Scientist: What is the target, and where does the minibinder sit?

Colleague: It is a bacterial CGGC domain-containing protein, possibly just one domain of it. The site is mostly helical, with some loops, and mixes hydrophobic and charged side chains. All structures and outcomes here are computed, and none is measured in an experiment.

Scientist: The target sequence is: MAKIGILTCSNATQDLGCSSVSCLADFRKRKGTFAEYPEDEKLTLSGIINCPGCPTLIGPDKLIERIRALTDFGVDTIHFSFCIKTLCPFKEKYKVSLEEAFPNIRIVIGTHEEHVTPEEFRRRVKKLFHQTRKTMVDIILNKDEEN

The starting binder is: MSIRELLKNNKDEVDKAAKELIKEYSKKDPSKDVDYLFMAIGLLRQIIELHDNKGKSLEEIKSLIEEQFKDFPDMKPFLTALLNFVKKLYKESQ

Predicted structure:
Amino acid sequence: MAKIGILTCSNATQDLGCSSVSCLADFRKRKGTFAEYPEDEKLTLSGIINCPGCPTLIGPDKLIERIRALTDFGVDTIHFSFCIKTLCPFKEKYKVSLEEAFPNIRIVIGTHEEHVTPEEFRRRVKKLFHQTRKTMVDIILNKDEEN
Amino acid sequence: MSIRELLKNNKDEVDKAAKELIKEYSKKDPSKDVDYLFMAIGLLRQIIELHDNKGKSLEEIKSLIEEQFKDFPDMKPFLTALLNFVKKLYKESQ
């Protein structure tokens, strides 16, 4: 049995409106990287956490603390979400840091199926920011005035 | 004055400075502009959090950038340049 946690990108949740729906759907359907487990292995999802912020200026310590909370509840496997896979330049450094802090942890880079290429996803992200007519400060301070 | 209010009062200047830095640092590889864009948004957000909520000075935040990004020779100078712009605005507001 794999006890799974998902790590998501703070930029995706804060700025792109990610609700993790595709990660959760493909977990339930065992699609994407969740298809790579043996068919007879039961999977449980114990939690989804966000990266503590980008760039992580306090280093990996805050990320390690969030992962420790999951491992204390028996999580043995962390999936870096598709948004981390495609957007995060630090994902390999974080993987190494977590493996050093948690020697028995398994890190998988990816969650749901890639219905668009990483390059196309990044292009869509670029368009979103350039088409909003908001300054970066507006994005940071007025992150969501619509309810 | 908080960094949050400093950024709010200077939003057009901050936006212009950040976008010029993104353009400058992504010049050799334009596909990296998304990386620098997220780093700019993230850094400004973290400066607010660390300074206004955690009591870190801008000099302490500069030291954190230098320590945490020592292995990232392209990203470290970009983040440092953007922080220096915020420091300039902060000094001018004193």

What does the first trial, V34I+Q46F, do?

Colleague: Predicted binding is essentially unchanged, so the start remains the running best. Binder I34 adds target V125 and K126 to its contact with R122. Binder F46 lies along the target's G53–T56 stretch but gives up glutamine's hydrogen bond to the P55 backbone. Gains and losses may cancel.

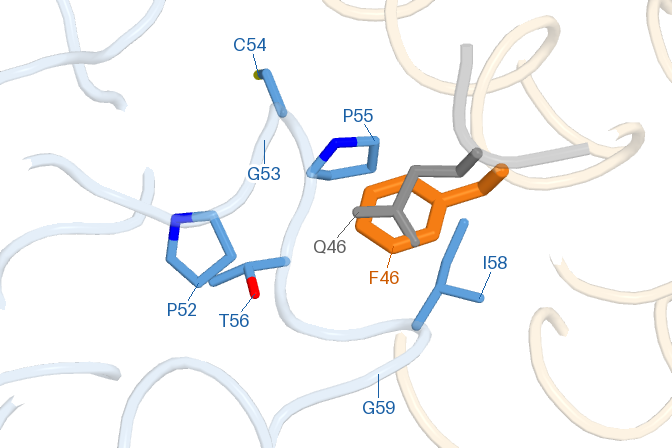
Q46F beside target G53–T56, with the old side chain gray, the new one orange and target residues blue. Throughout, dashed lines are the polar contacts of just the one model drawn; only those that persist from model to model count as bonds in the text.

Scientist: What about V34I+I41L+F69L?

Colleague: It ranks about level with the start, which stays. Binder I34 broadens its contacts as before, and L41 adds target I139. Binder L69, however, exchanges target P55, L57 and F90 for K93.

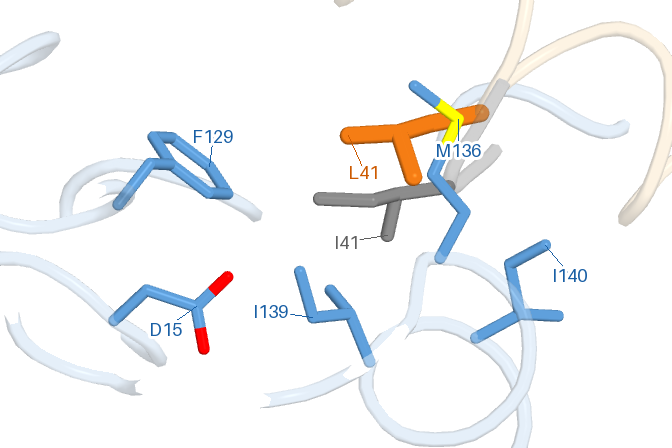
I41L near target F129, M136, I139 and I140.

Scientist: And A18I+I65V?

Colleague: Predicted affinity hardly moves, and neither mutation is kept. Binder position 18 meets target M136 with either side chain. V65 settles against target L57, which I65 only grazes, but binder F69 loses that same partner.

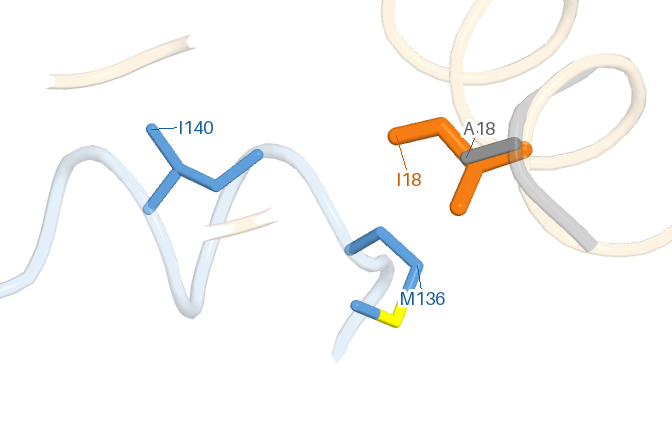
A18I near target M136 and I140.

Scientist: How does G42A+Q46N fare?

Colleague: It scores below the start. Binder A42 touches target C54, and the shorter amide at 46 hydrogen-bonds to the backbone of C54 instead of P55. Binder L43 and F69 both lose target P55, suggesting a poorer fit around that loop.

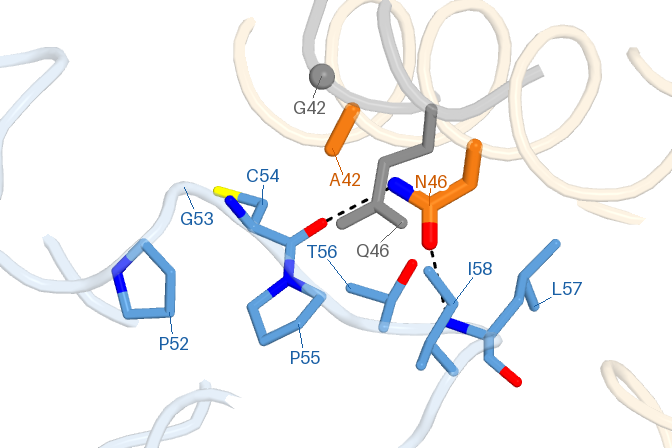
G42A and Q46N beside target P52–I58.

Scientist: What happens with L7A+L43R+F69K?

Colleague: Predicted affinity decreases sharply. Binder A7 still touches target V137, and R43 moves from target P55 to L57. K69 has no lasting contact, whereas phenylalanine covers target P55, L57 and F90. Placing charges beside this hydrophobic patch is plausibly costly, though the mutations cannot be separated.

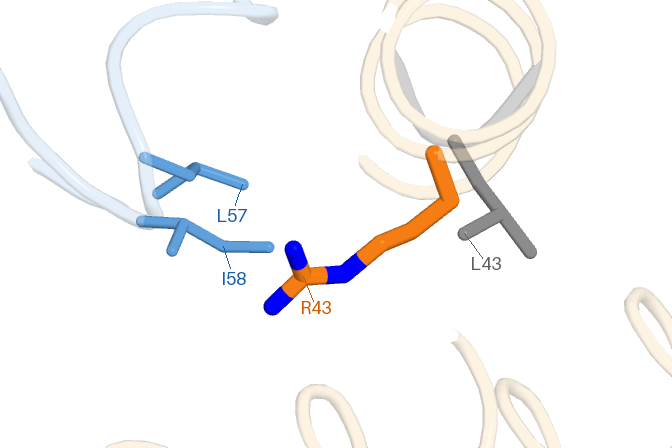
L43R near target L57 and I58, with the old binder superimposed on the new pose.

Scientist: And L7F alone?

Colleague: This is expected to be a stronger binder, and it becomes the running best. Position 7, in the binder's first helix, still meets target V137, and the larger ring may fill that space better. Elsewhere, binder R45 gains a hydrogen bond to the target's I139 backbone, and binder D35 reaches target P89.

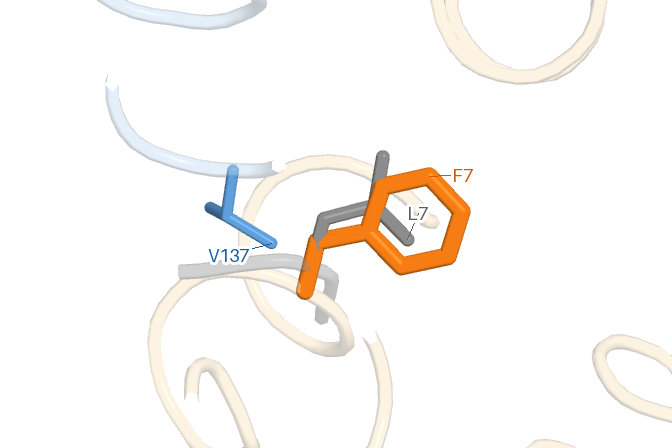
L7F beside target V137.

Scientist: On that background, what does L64V do?

Colleague: Predicted binding is reduced. Valine still touches target L57, but binder Q68 loses its hydrogen bond to the target's G59 backbone, and binder D35 loses target P89. The shorter side chain may support the binder's fourth helix less well.

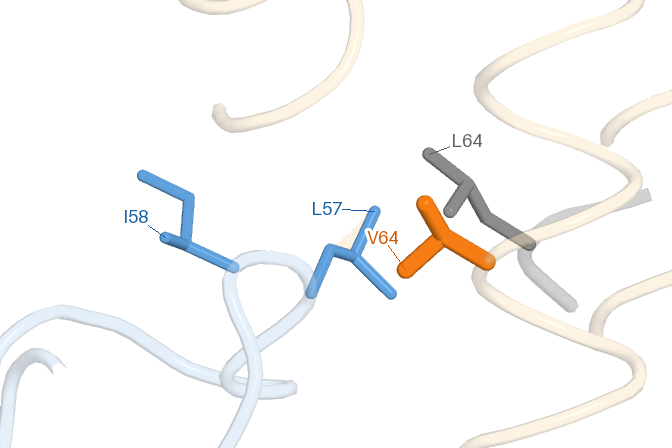
L64V near target L57 and I58.

Scientist: What about F38N+R45I+Q46Y?

Colleague: It ranks far below the running best. Binder F38 nestles among target N11, L16, L87, V125 and F129, while asparagine manages only an L87 backbone hydrogen bond and contact with P89. I45 forfeits the salt bridge to target D15 and the I139 backbone bond. Y46 loses glutamine's bonds to the target's C54–L57 backbone. Any of these losses could contribute.

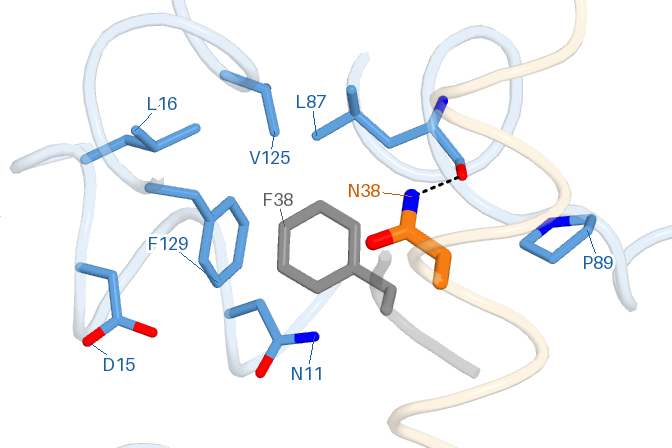
F38N among target N11, L16, L87, P89, V125 and F129.

Scientist: And K8R+F69L?

Colleague: Predicted affinity decreases. Binder position 8 keeps target L141, but L69 holds no consistent contact in place of the ring's with target P55, L57 and F90. That loss is the more visible suspect, though it is not isolated.

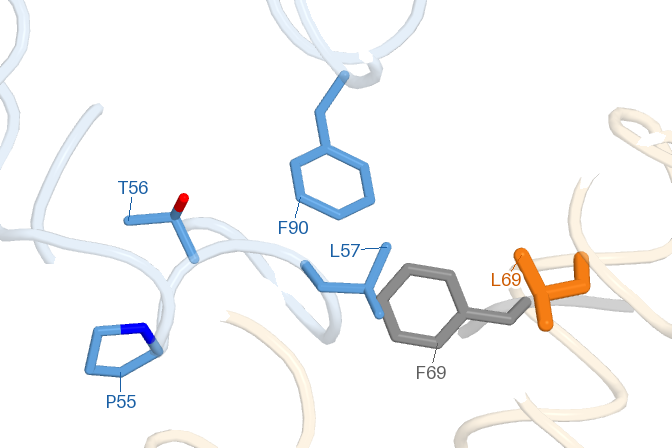
F69L near target P55, L57 and F90.

Scientist: How does K11M+D35E compare?

Colleague: It scores below the running best. Binder M11 retains target V137 but, being uncharged, loses the salt bridge to D138. Binder E35 keeps its pairing with target R122 while dropping P89. Either loss may matter.

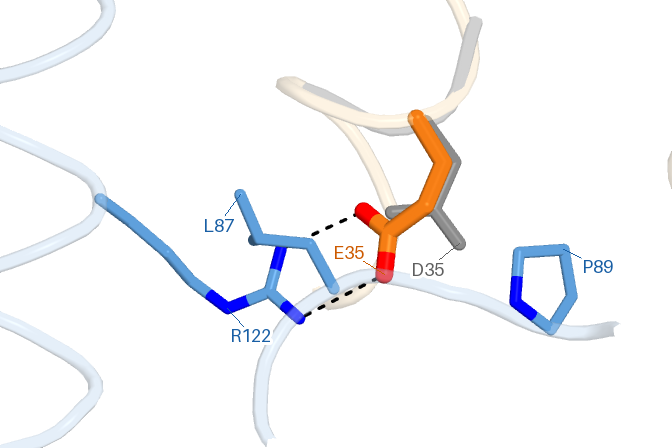
D35E near target L87, P89 and R122.

Scientist: What does F69M do by itself?

Colleague: The design is expected to be a weaker binder. Methionine only brushes target L57 and leaves P55 and F90. In this background, a flexible chain appears to cover the patch less well than the ring.

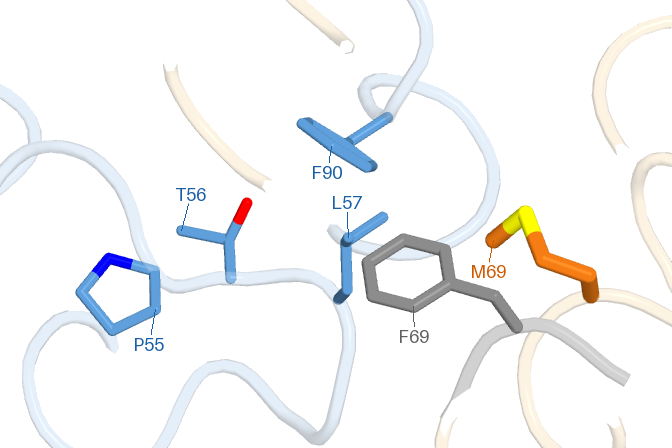
F69M near target P55, L57 and F90.

Scientist: Next comes L37I+I47T+F69L.

Colleague: Predicted binding is improved, and all three mutations are carried forward. Binder I37 keeps target F129, T47 stays off the interface, and L69 this time retains target F90. Binder K19 and I22 take over from F38 and I41 against target F129, and binder L50 gains target I58. This rearrangement may help, but no single mutation can take the credit.

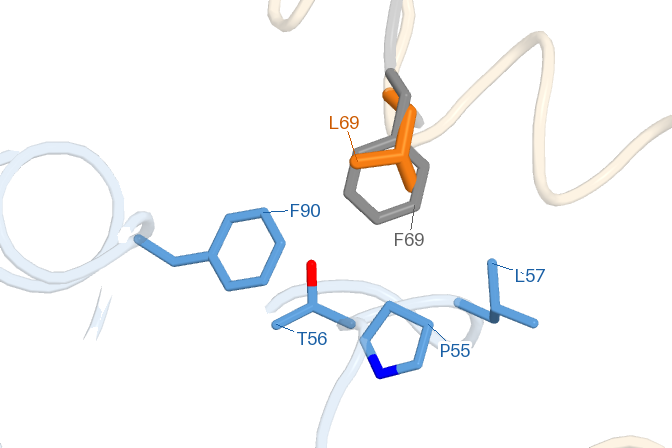
F69L beside target P55, T56, L57 and F90.

Scientist: What about A18I+F38I?

Colleague: It ranks lower than the new running best. Binder I18 still meets only target M136. I38 keeps target L87 but loses N11, L16 and V125, and binder K19 and I22 leave target F129. Since A18I is tolerated in an earlier pair, losing the ring seems the likelier cause.

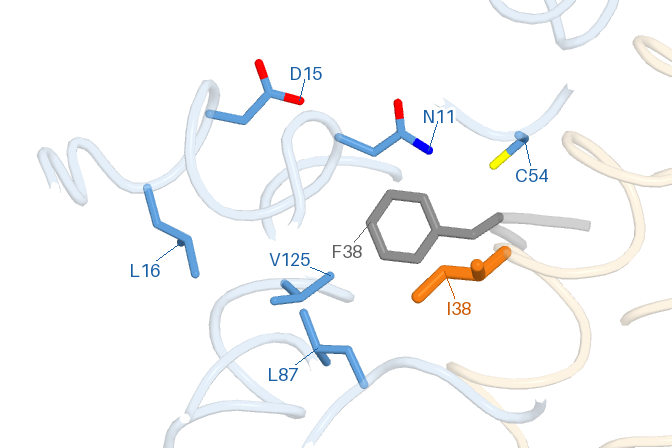
F38I among target N11, L16, L87 and V125.

Scientist: And D35W+L43Y?

Colleague: Predicted binding is greatly reduced. Binder W35 lies against target L87, C88 and P89 and hydrogen-bonds to the L87 backbone, but sacrifices the R122 salt bridge. Binder Y43 makes fuller contact with target P55. The new contacts may not repay the lost charge pair, or the bulky rings may crowd the interface.

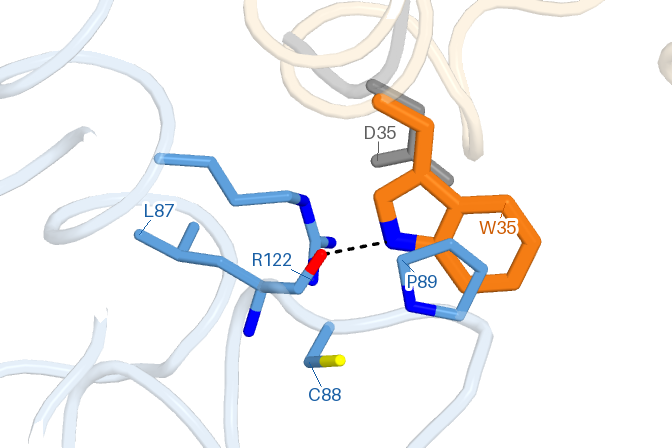
D35W near target L87, C88, P89 and R122.

Scientist: How does D33E+K54R fare?

Colleague: Predicted affinity increases, making this the running best. Binder E33 still lies against target K126 but exchanges that salt bridge for a hydrogen bond to H130. Binder R54 adds target P60 while remaining near the like-charged K62. Longer reach at either end of the binder's third helix could explain the gain.

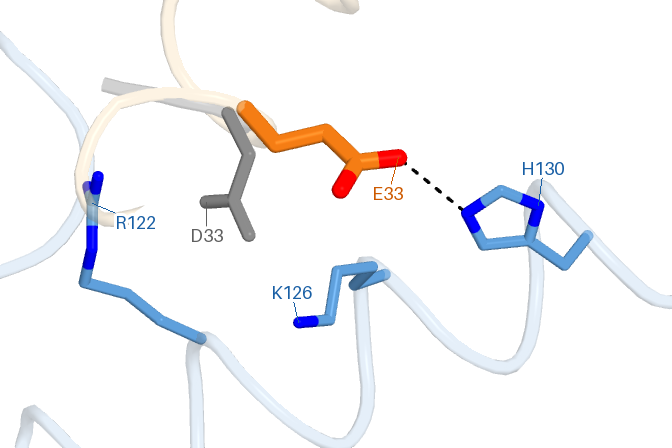
D33E near target R122, K126 and H130.

Scientist: What does L44M change?

Colleague: Predicted binding stays about the same, so leucine remains. Methionine adds target M136 to the existing I140 contact, while binder K8 comes near the like-charged target K143. Either hydrophobic side chain seems acceptable here.

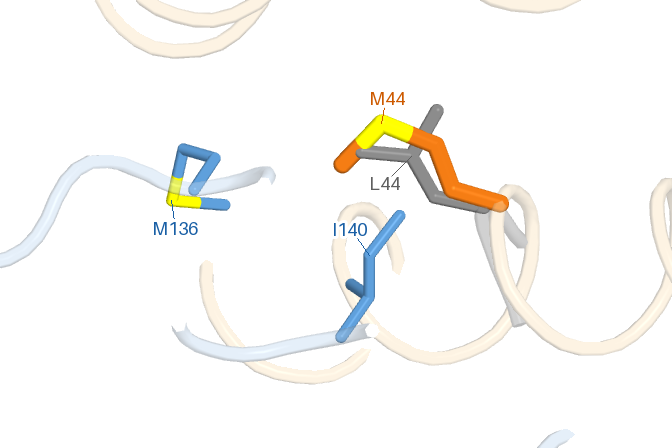
L44M near target M136 and I140.

Scientist: And K19Y+Q46N+L64T?

Colleague: It scores below the running best. Binder Y19 moves from target F129 to M136, and T64 keeps target I58. N46 hydrogen-bonds to the target's C54 backbone in place of G53 and P55. This echoes the earlier asparagine trial, but neither isolates it.

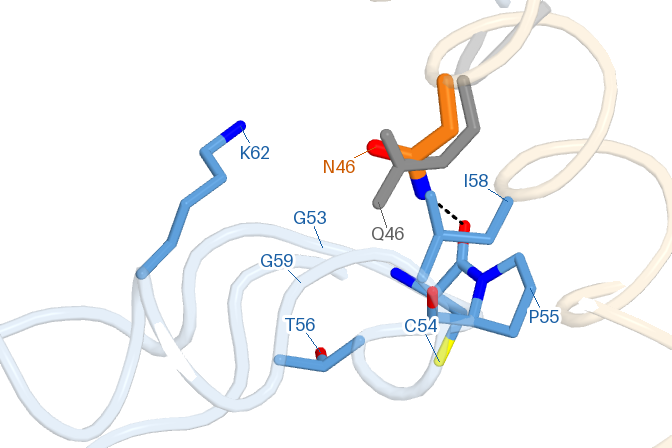
Q46N beside target G53, C54, P55 and T56.

Scientist: What about I65L+Q68I?

Colleague: Predicted affinity decreases. Binder L65 shifts from target I58 to L57, which position 68 touches before and after mutation, and binder L69 loses target F90. The fourth helix may fit less well, despite a new salt bridge between binder D71 and target K93.

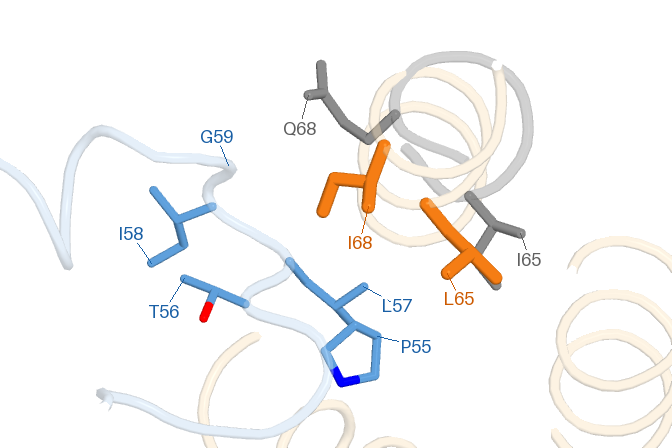
I65L and Q68I near target P55–G59.

Scientist: Which design is best overall?

Colleague: The one carrying L7F+D33E+L37I+I47T+K54R+F69L. It ranks far higher than the start, and its interface is predicted with confidence.

Its sequence is: MSIRELFKNNKDEVDKAAKELIKEYSKKDPSKEVDYIFMAIGLLRQTIELHDNRGKSLEEIKSLIEEQLKDFPDMKPFLTALLNFVKKLYKESQ

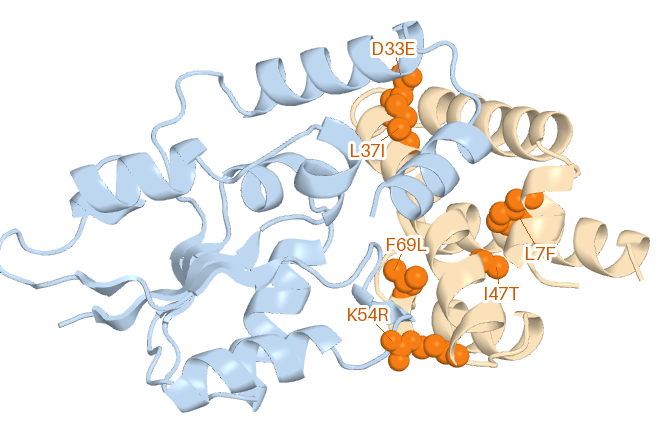
The final complex, with the target pale blue, the binder pale orange and side chains that differ from the start as orange spheres.

Scientist: So what does this target want from a binder?

Colleague: The predictions favor broad hydrophobic coverage with well-placed polar partners. Binder F7 suits target V137 and I140, and F38 fills the space among target N11, L16, L87 and V125. Binder K19, I22 and I37 surround target F129, while I41 and L44 face target M136, I139 and I140. Binder L64, I65 and L69 cover target L57, I58 and F90. Position 69 depends on context: methionine ranks lower than phenylalanine, and leucine accompanies a gain only alongside L37I+I47T.

The favored design also pairs binder K11 with target D138, binder D35 with target R122, and binder R45 with target D15. Binder Q46 hydrogen-bonds to the target's G53–P55 loop, and the longer E33 and R54 reach target H130 and P60.

The predictions argue against shrinking binder positions 38 or 64, asparagine at 46, removing the charges at 11, 35 or 45, and adding charges at 43 and 69. Most of those warnings come from combined mutations, so they are less certain for any one position.